User: The target is a putative cupin superfamily protein from Roseibium: MTKSPILNIEEVLAQPDMCDENPERGKFQARFGFIGRALGTQQIGVNVTIVPPGKAAWPRHFHYINDEMFIILSGSGTLHYGEEDYPFKPMDVIHIEAGTGIPFQIHNTSETELRYLALSTLDPADVFVYPDSNKIGIMAKAAPFRDLAGDDGLPAFRKWVTTDMSIGYWEGEPDV

The starting antibody Fv is: VH: EVQLVESGGGLVQPGGSLRLSCAASGYTFSTYLMHWVRQAPGKGLEWVGYNYISWGSSNYNEKFKGRFTISSDKSKNTAYLQMNSLRAEDTAVYYCSRDAGAFALLYWGQGTLVTVSS VL: DIQMTQSPSSLSASVGDRVTITCRASQAISDYLAWYQQKPGKAPKLLIYSASTLQTGVPSRFSGSGSGTDFTLTISSLQPEDFATYYCQESYRLPLTFGQGTKVEIK

Backbone model:
């Protein structure tokens, strides 16, 4: 069966198997609709993200490789971007350029539900830095919400490590 | 109903210090930004800064940075403005105001007067 | 910092009059502009945000318009409770800045 090139976001949100959620964890809570997965996109990741008042979907972070873009559909809030804070409201577009080292976070600082499209490039190799928790995310053949690997025998890789984890290049090598 | 009540204003000599409080009720205190805005007698409104209560950080108008400190205590549902090295030009009514999103100041307290005079 | 310039500084009007107040930003701020009403001895009250969106509970005689650098608050038929000072505020960048105010007085 050929997939339609057209998808309504509300239809995605109405289908539990196209959605997931981060249940409340202190400052964090969100629900997701996986638009890019539902359309079978190969180079562009797309989800709709829904954030309750006072929450954020993700910790403050930056990417080395994949660019991100956010389109505010409804609600308002604050973008934390490096040392700066910016307001946002519906129809605003936010671009987070990869490789800058500038961490960001989208925070619902309003009284109403925040809803935005989250777009990204789908480069299968990436490094994420989370300065508030001193950790690094490493991915190969992977994106946050899906594997990008085929049946080539080498599986997708995702690992979260502490920023201060370091060993010498030769450490553990035999006969050195 | 949302209520914000400032307290701690009064007469202080130049060079003195004063801590203002903003007691909040009627909503989940930690969810929103809390701003401080002042108004000198017969003058307009001037933004002082805000506190990100849930995140534990603050932002300041550069004019006040180093002399004023904005903080909060989640357990008491109270925001604070610590003012040090006060000058005559700091004489004003000080308001706390809750952000409703995108730096729109929706709820305001009644204000507390600070007078800096010899 | 963004400078907000209001005009006029004051005006006299009668009940029923149409009143227009303008606010100019020193740089483009899209539609990130709020309007406040303040009565003597009271805190400011939010009337309008995002240049033209009426805050819940604010009478429909208040309206806002503009984008970029030039903004207008209009009161279509002035009521006795509307005699107050009005402030614009840019919400585009920190530090947040206010216009100097416009006092609306009874004629």
């Amino acid at each position: 069966m050929t997939k339609s090139p057209i998808l309504n976001i509300e239809e995605v949100l109405a289908q539990p198997d196209m959605c997931d959620e981060n249940p409340e964890r202190g400052k964090f809570q969100a629900r997701f609709g996986f638009i890019g997965r539902a359309l079978g996109t190969q180079q562009i990741g797309v989800n709709v993200t829904i954030v309750p008042p006072g929450k954020a979907a993700w910790p403050r972070h930056f990417h080395y490789i994949n660019d991100e873009m956010f389109i505010i559909l409804s609600g308002s809030g604050t973008l934390h971007y490096g040392e700066e804070d910016y307001p946002f409201k519906p129809m605003d577009v936010i671009h987070i350029e990869a490789g800058t080292g500038i961490p960001f976070q989208i925070h619902n600082t309003s009284e109403t539900e925040l809803r935005y499209l989250a777009l990204s490039t789908l480069d299968p190799a990436d490094v994420f830095v989370y300065p508030d928790s001193n950790k690094i995310g490493i991915m190969a053949k992977a994106a946050p919400f899906r594997d990008l690997a085929g049946d080539d025998g080498l599986p997708a890789f995702r690992k979260w490590v502490t920023t201060d984890m370091s060993i010498g290049y030769w450490e553990g090598e035999p006969d050195v | 109903e949302v209520q914000l009540v400032e307290s701690g204003g009064g007469l202080v000599q130049p060079g003195g210090s004063l801590r203002l409080s903003c007691a909040a009720s009627g909503y989940t205190f930690s969810t929103y930004l809390m701003h401080w805005v002042r108004q000198a007698p017969g003058k307009g409104l001037e933004w002082v800064g805000y506190n990100y209560i849930s995140w534990g950080s603050s932002n300041y108008n550069e004019k006040f940075k180093g002399r004023f400190t904005i903080s909060s205590d989640k357990s008491k549902n109270t925001a604070y403005l610590q003012m040090n090295s006060l000058r005559a030009e700091d004489t004003a009514v000080y308001y706390c105001s809750r952000d409703a999103g995108a730096f729109a100041l929706l709820y305001w307290g009644q204000g507390t007067l600070v007078t800096v005079s010899s | 910092d963004i400078q907000m310039t209001q005009s006029p500084s004051s005006l006299s009007a009668s009940v029923g009059d149409r009143v227009t107040i303008t606010c100019r930003a020193s740089q483009a701020i899209s539609d990130y502009l709020a309007w406040y009403q303040q009565k003597p001895g009271k805190a400011p009250k939010l009337l309008i945000y995002s240049a033209s969106t009426l805050q819940t509970g604010v009478p429909s005689r208040f309206s806002g318009s503009g984008s970029g650098t030039d903004f207008t608050l209009t009161i279509s038929s002035l009521q006795p409770e509307d005699f107050a000072t009005y402030y614009c505020q840019e919400s585009y960048r920190l530090p947040l800045t206010f216009g100097q105010g416009t006092k609306v007085e009874i004629k």

Where does it sit?

Reply: It covers target strands bearing Asp85, Pro87 and His107, and loops bearing Lys27, Gly54, Lys89 and Thr109 to Glu111. Numbering is sequential along each chain. All structures and outcomes here are computed predictions, untested by experiment. Each candidate is made from and compared with the incumbent, the best design so far.

User: Is binding lost with heavy-chain Ser54Pro + Ala102Ser + Phe103Met + light-chain Leu94Ser? Ser54 makes a backbone hydrogen bond to target Lys27, and Phe103 rests on target Pro87. Ala102 and Leu94 only graze the target.

Reply: Yes, predicted binding declines sharply. No reliable pose emerges, and the blame cannot be assigned to any one mutation.

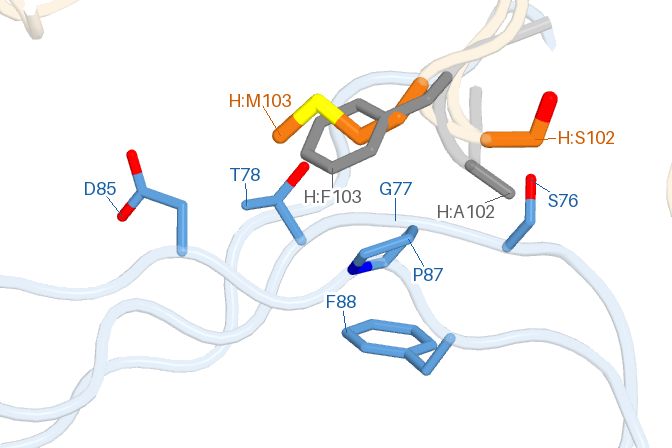
Heavy-chain Phe103Met + Ala102Ser near target Pro87 and Phe88, with old side chains gray, new ones orange and target residues blue. Throughout, dashed lines are the polar contacts of just the one model drawn; the discussion ignores those that don't recur across predictions.

User: Does heavy-chain Ser54Tyr + Gly101Pro + Phe103Ile make it stick better? Besides those Ser54 and Phe103 contacts, Gly101 skims target Ser76, Thr109 and Ser110.

Reply: No, modelled binding is much worse, with no dependable placement. Proline may distort CDR-H3, though either other mutation could be responsible.

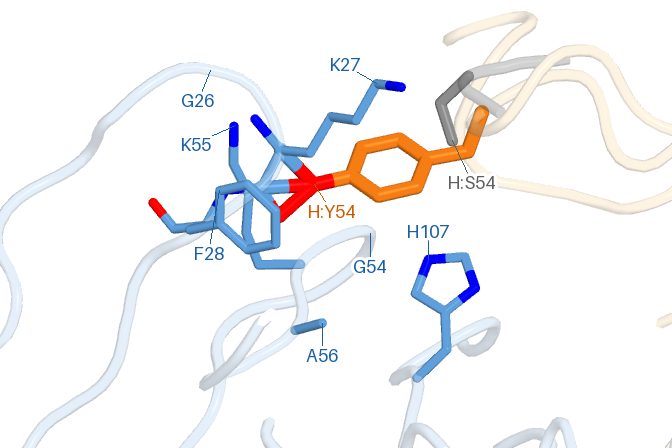
Heavy-chain Ser54Tyr near target Lys27, Phe28 and Gly54.

User: Which way does light-chain Arg93Asp shift affinity? The arginine lies against target Tyr86.

Reply: Downward; predicted affinity drops, and the pose becomes uncertain. Aspartate is probably too short to cover the ring, and it brings negative charge toward a strand carrying target Asp85.

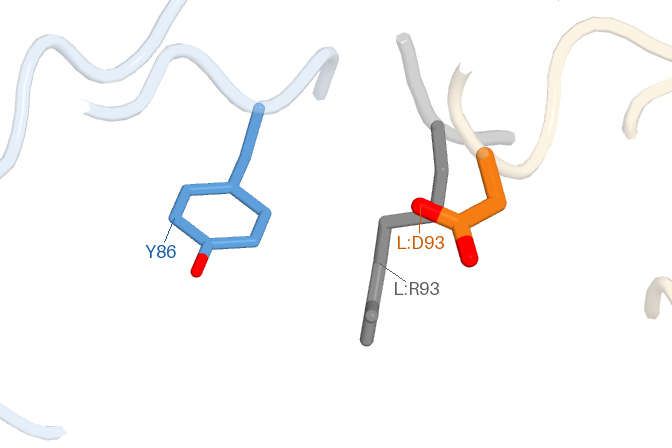
Light-chain Arg93Asp beside target Tyr86.

User: What is the impact of heavy-chain Thr31Asp + Tyr32Phe + Leu33Pro? These CDR-H1 residues touch target Gly54, Ser110 and Glu111, and Thr109, respectively.

Reply: Computed binding strength increases, making this the incumbent. Asp31 keeps its Gly54 contact and adds a salt bridge to target Lys55 and a backbone hydrogen bond to target His107. Phe32 shifts onto target Pro53, Gly54 and Thr109, while Pro33 stays on Thr109. Heavy-chain Gly101 also gains a backbone-to-backbone hydrogen bond with Thr109. Charge pairing and a stiffer loop may both help.

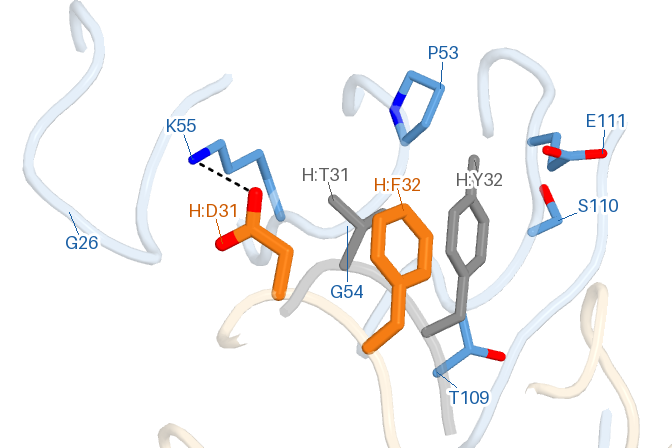
Heavy-chain Tyr32Phe + Thr31Asp near target Gly54, Lys55 and Thr109.

User: Is heavy-chain Asp99Asn + light-chain Asp31Val + Tyr32Ala + Ser91Asp favourable? Light-chain Asp31 forms a salt bridge with target Lys89. Tyr32 packs against and hydrogen-bonds to target Pro87 and Lys89, and also bonds to target Asp92. Asp99 and Ser91 make only glancing contact.

Reply: No, it is predicted to be strongly unfavourable, without a trustworthy pose. Stripping both the charge and the ring from CDR-L1 plausibly removes its hold around Lys89.

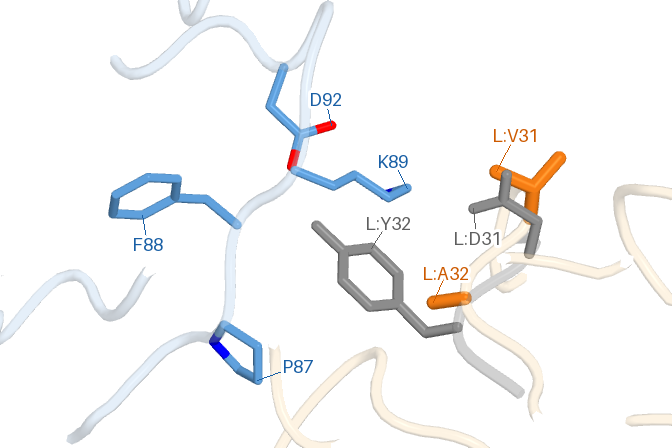
Light-chain Tyr32Ala + Asp31Val near target Pro87, Lys89 and Asp92.

User: Is binding lost with light-chain Asp31Tyr alone, replacing the partner of target Lys89?

Reply: Yes, predicted binding falls steeply. Tyrosine hardly reaches the lysine, and the salt bridge is gone. This lone mutation suggests that the charge pair matters and that bulk cannot replace it.

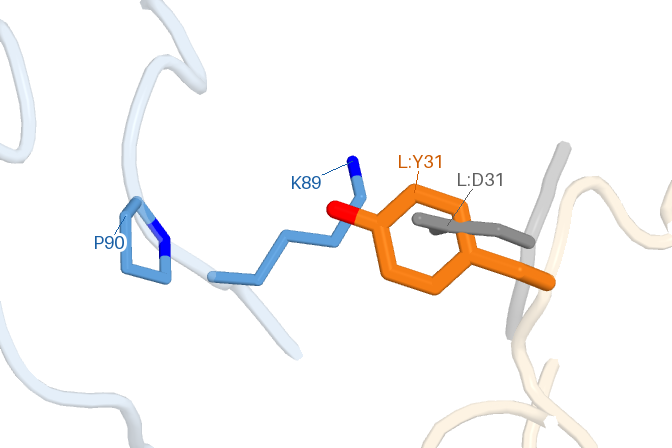
Light-chain Asp31Tyr beside target Lys89 and Pro90.

User: Does heavy-chain Asp31Tyr + Pro33Ser + light-chain Asp31Ser + Ser91Asn improve binding? The aspartates pair with target Lys55 and Lys89, respectively; Pro33 touches target Thr109, and Ser91 brushes target Pro87.

Reply: No, expected binding is far worse, and no pose is credible. Removing both salt-bridging aspartates is a likely cause.

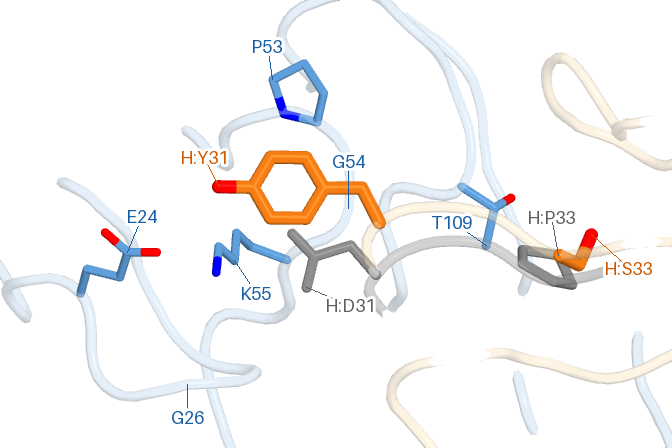
Heavy-chain Asp31Tyr + Pro33Ser near target Gly54, Lys55 and Thr109.

User: Predict the affinity shift for heavy-chain Tyr52Phe + Gly101Tyr + Phe103Leu + light-chain Arg93Asp. Tyr52 hydrogen-bonds to target Thr78, His80 and His107. The others meet target Thr109, Pro87 and Tyr86, in that order.

Reply: Downward; affinity likely drops a long way, and the complex is not reliably placed. Arg93Asp already scores as harmful alone, and losing the tyrosine hydroxyl or crowding the glycine position may add to that.

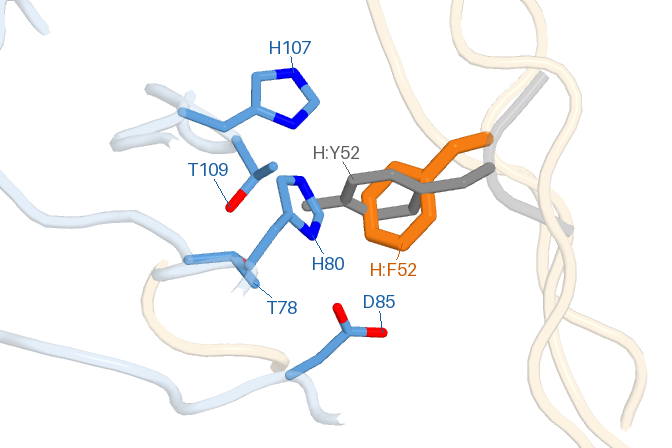
Heavy-chain Tyr52Phe near target Thr78, His80 and His107.

User: How does heavy-chain Asp99Glu affect binding strength? This CDR-H3 aspartate scarcely reaches target Thr109.

Reply: Predicted strength increases, and this candidate becomes the incumbent. Glu99 packs against Thr109 and hydrogen-bonds to it, although heavy-chain Tyr52 loses its bond to target His107. The extra methylene apparently supplies the missing reach with the same charge.

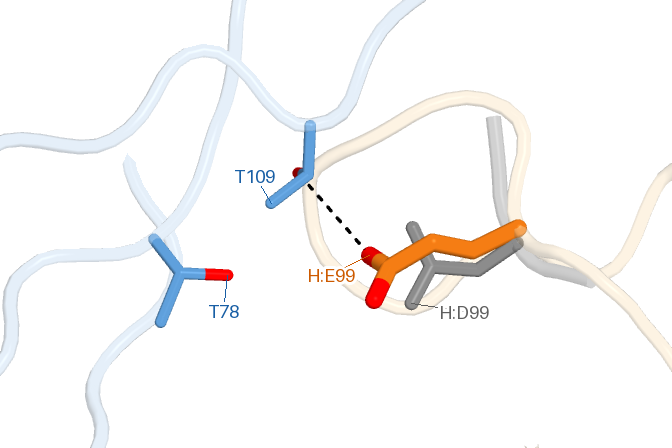
Heavy-chain Asp99Glu near target Thr78 and Thr109.

User: Is heavy-chain Asp31Thr + Trp55His + light-chain Asp31Lys + Leu94Arg a favourable change? The aspartates still pair with target Lys55 and Lys89. Trp55 lies on target Lys27 and Gln105, and Leu94 grazes target Asp85.

Reply: No, it is computed to be very unfavourable, with no settled pose. Light-chain Lys31 could repel Lys89, and histidine offers less surface than tryptophan, but neither effect is isolated.

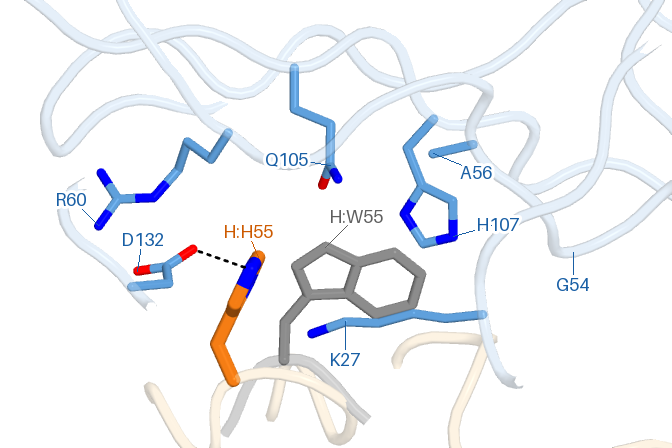
Heavy-chain Trp55His near target Lys27, Gln105 and His107.

User: Is binding lost with heavy-chain Ile53Pro + Ala104Thr + Leu106Lys + light-chain Ser91Asn? Ile53 and Ala104 have no persistent target contact. Leu106 just brushes target Glu111, and Ser91 target Pro87.

Reply: No, predicted binding is gained, giving a new incumbent. Lys106 forms a salt bridge with Glu111, and heavy-chain Phe32 and Arg98 now pack there too. Pro53 and Thr104 still lack steady contact, and Asn91 stays marginal. Heavy-chain Asp31 loses its bonds to target Lys55 and His107. The new charge pair is the most visible explanation, though the other mutations may help shape the loops.

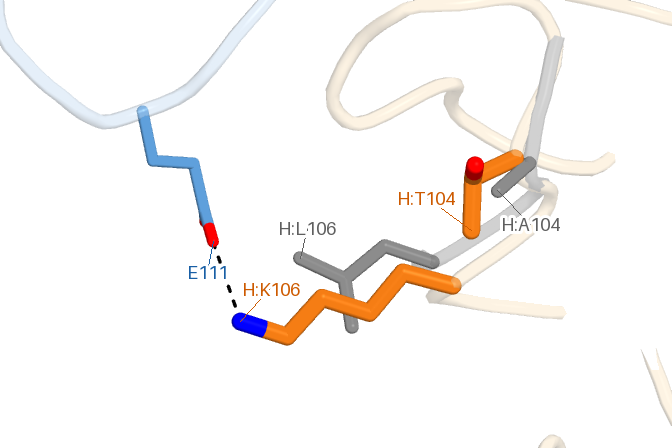
Heavy-chain Leu106Lys + Ala104Thr with target Glu111.

User: Does heavy-chain Phe32Trp + Pro33Arg + Ser54Asp tighten binding? Phe32 covers target Thr109 to Glu111, Pro33 touches Thr109, and Ser54 skims target Lys27 and Gly54.

Reply: No, modelled binding is much weaker, and the pose is unresolved. Larger side chains may not fit against the Thr109 loop.

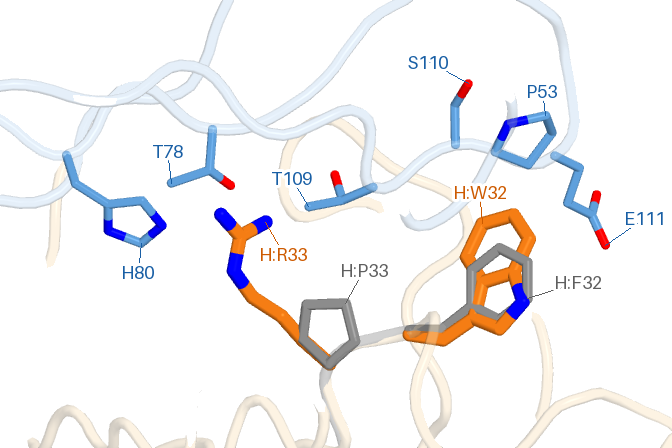
Heavy-chain Phe32Trp + Pro33Arg, laid onto the earlier design's pose, near target Thr109, Ser110 and Glu111.

User: Where does affinity go with heavy-chain Tyr52Phe + Gly101Lys + light-chain Ser30Thr + Arg93Tyr? Tyr52 rests on target His107 and Thr109, and Gly101 bonds to the Thr109 backbone. Ser30 grazes target Lys89, and Arg93 lies on target Tyr86.

Reply: Downward; predicted affinity drops heavily, with no convincing pose. The close backbone approach at Gly101 may leave no room for a side chain, although that mutation never appears alone.

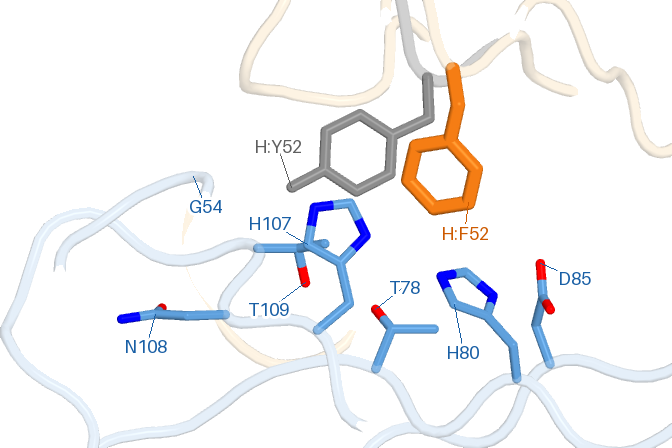
Heavy-chain Tyr52Phe near target His107 and Thr109.

User: What is the impact of heavy-chain Ser54Thr + Asn59Tyr + light-chain Asp31Glu? Ser54 skims target Lys27, Asn59 hydrogen-bonds to target Asp85, and Asp31 pairs with target Lys89.

Reply: Computed binding strength decreases. Thr54 packs against Lys27, Tyr59 keeps the Asp85 bond, and heavy-chain Asp31 regains target Lys55. However, light-chain Glu31 loses the Lys89 salt bridge, and heavy-chain Phe32 leaves target Ser110 and Glu111. Those losses probably outweigh the gains, hinting that length matters as well as charge opposite Lys89.

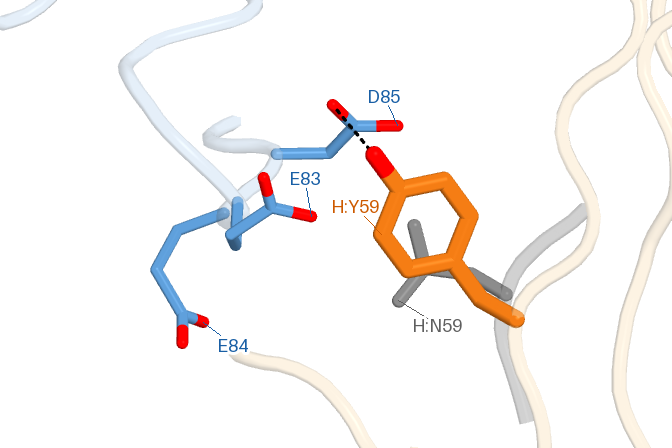
Heavy-chain Asn59Tyr near target Glu83, Glu84 and Asp85.

User: Which design is best overall?

Reply: The incumbent carrying heavy-chain Thr31Asp + Tyr32Phe + Leu33Pro + Ile53Pro + Asp99Glu + Ala104Thr + Leu106Lys + light-chain Ser91Asn. It is predicted to bind far better than the start, with a confidently modelled interface.

Its sequence is: VH: EVQLVESGGGLVQPGGSLRLSCAASGYTFSDFPMHWVRQAPGKGLEWVGYNYPSWGSSNYNEKFKGRFTISSDKSKNTAYLQMNSLRAEDTAVYYCSREAGAFTLKYWGQGTLVTVSS VL: DIQMTQSPSSLSASVGDRVTITCRASQAISDYLAWYQQKPGKAPKLLIYSASTLQTGVPSRFSGSGSGTDFTLTISSLQPEDFATYYCQENYRLPLTFGQGTKVEIK

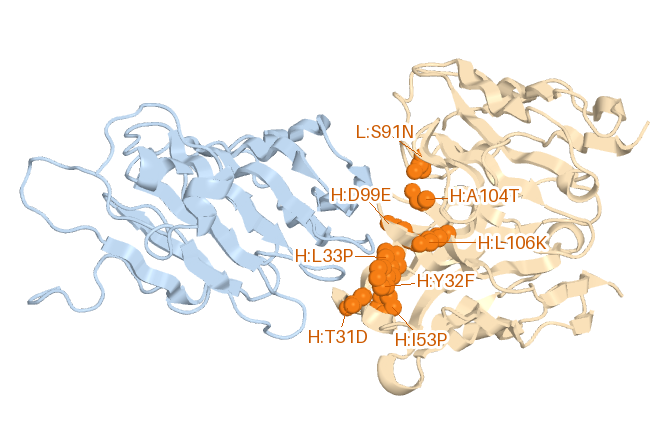
The whole final complex, target pale blue and binder pale orange, with side chains that differ from the start as orange spheres.

User: What does this target want from a binder?

Reply: The predictions favor a close fit around target Thr109 and Glu111. On the heavy chain, that means Glu99 reaching Thr109, the backbones of Gly101 and Ala102 bonding to it, Phe32 and Pro33 packing alongside, and positive Arg98 and Lys106 pairing with Glu111.

On the light chain, they favor short, acidic Asp31 opposite target Lys89, aromatic Tyr32 bonding to target Asp92, and long Arg93 over target Tyr86.

Heavy-chain Tyr50 and Asn59 supply hydrogen bonds to target Asp85. Heavy-chain Tyr52 and Trp55 lay rings against target His107, as Phe103 does against target Pro87, though none of these is examined alone.

The clearest things to avoid are losing the light-chain Asp31 salt bridge and putting aspartate at light-chain 93. Replacing heavy-chain Gly101 or Phe103, or enlarging heavy-chain 32 and 33, also looks risky, but that evidence comes only from combined mutations.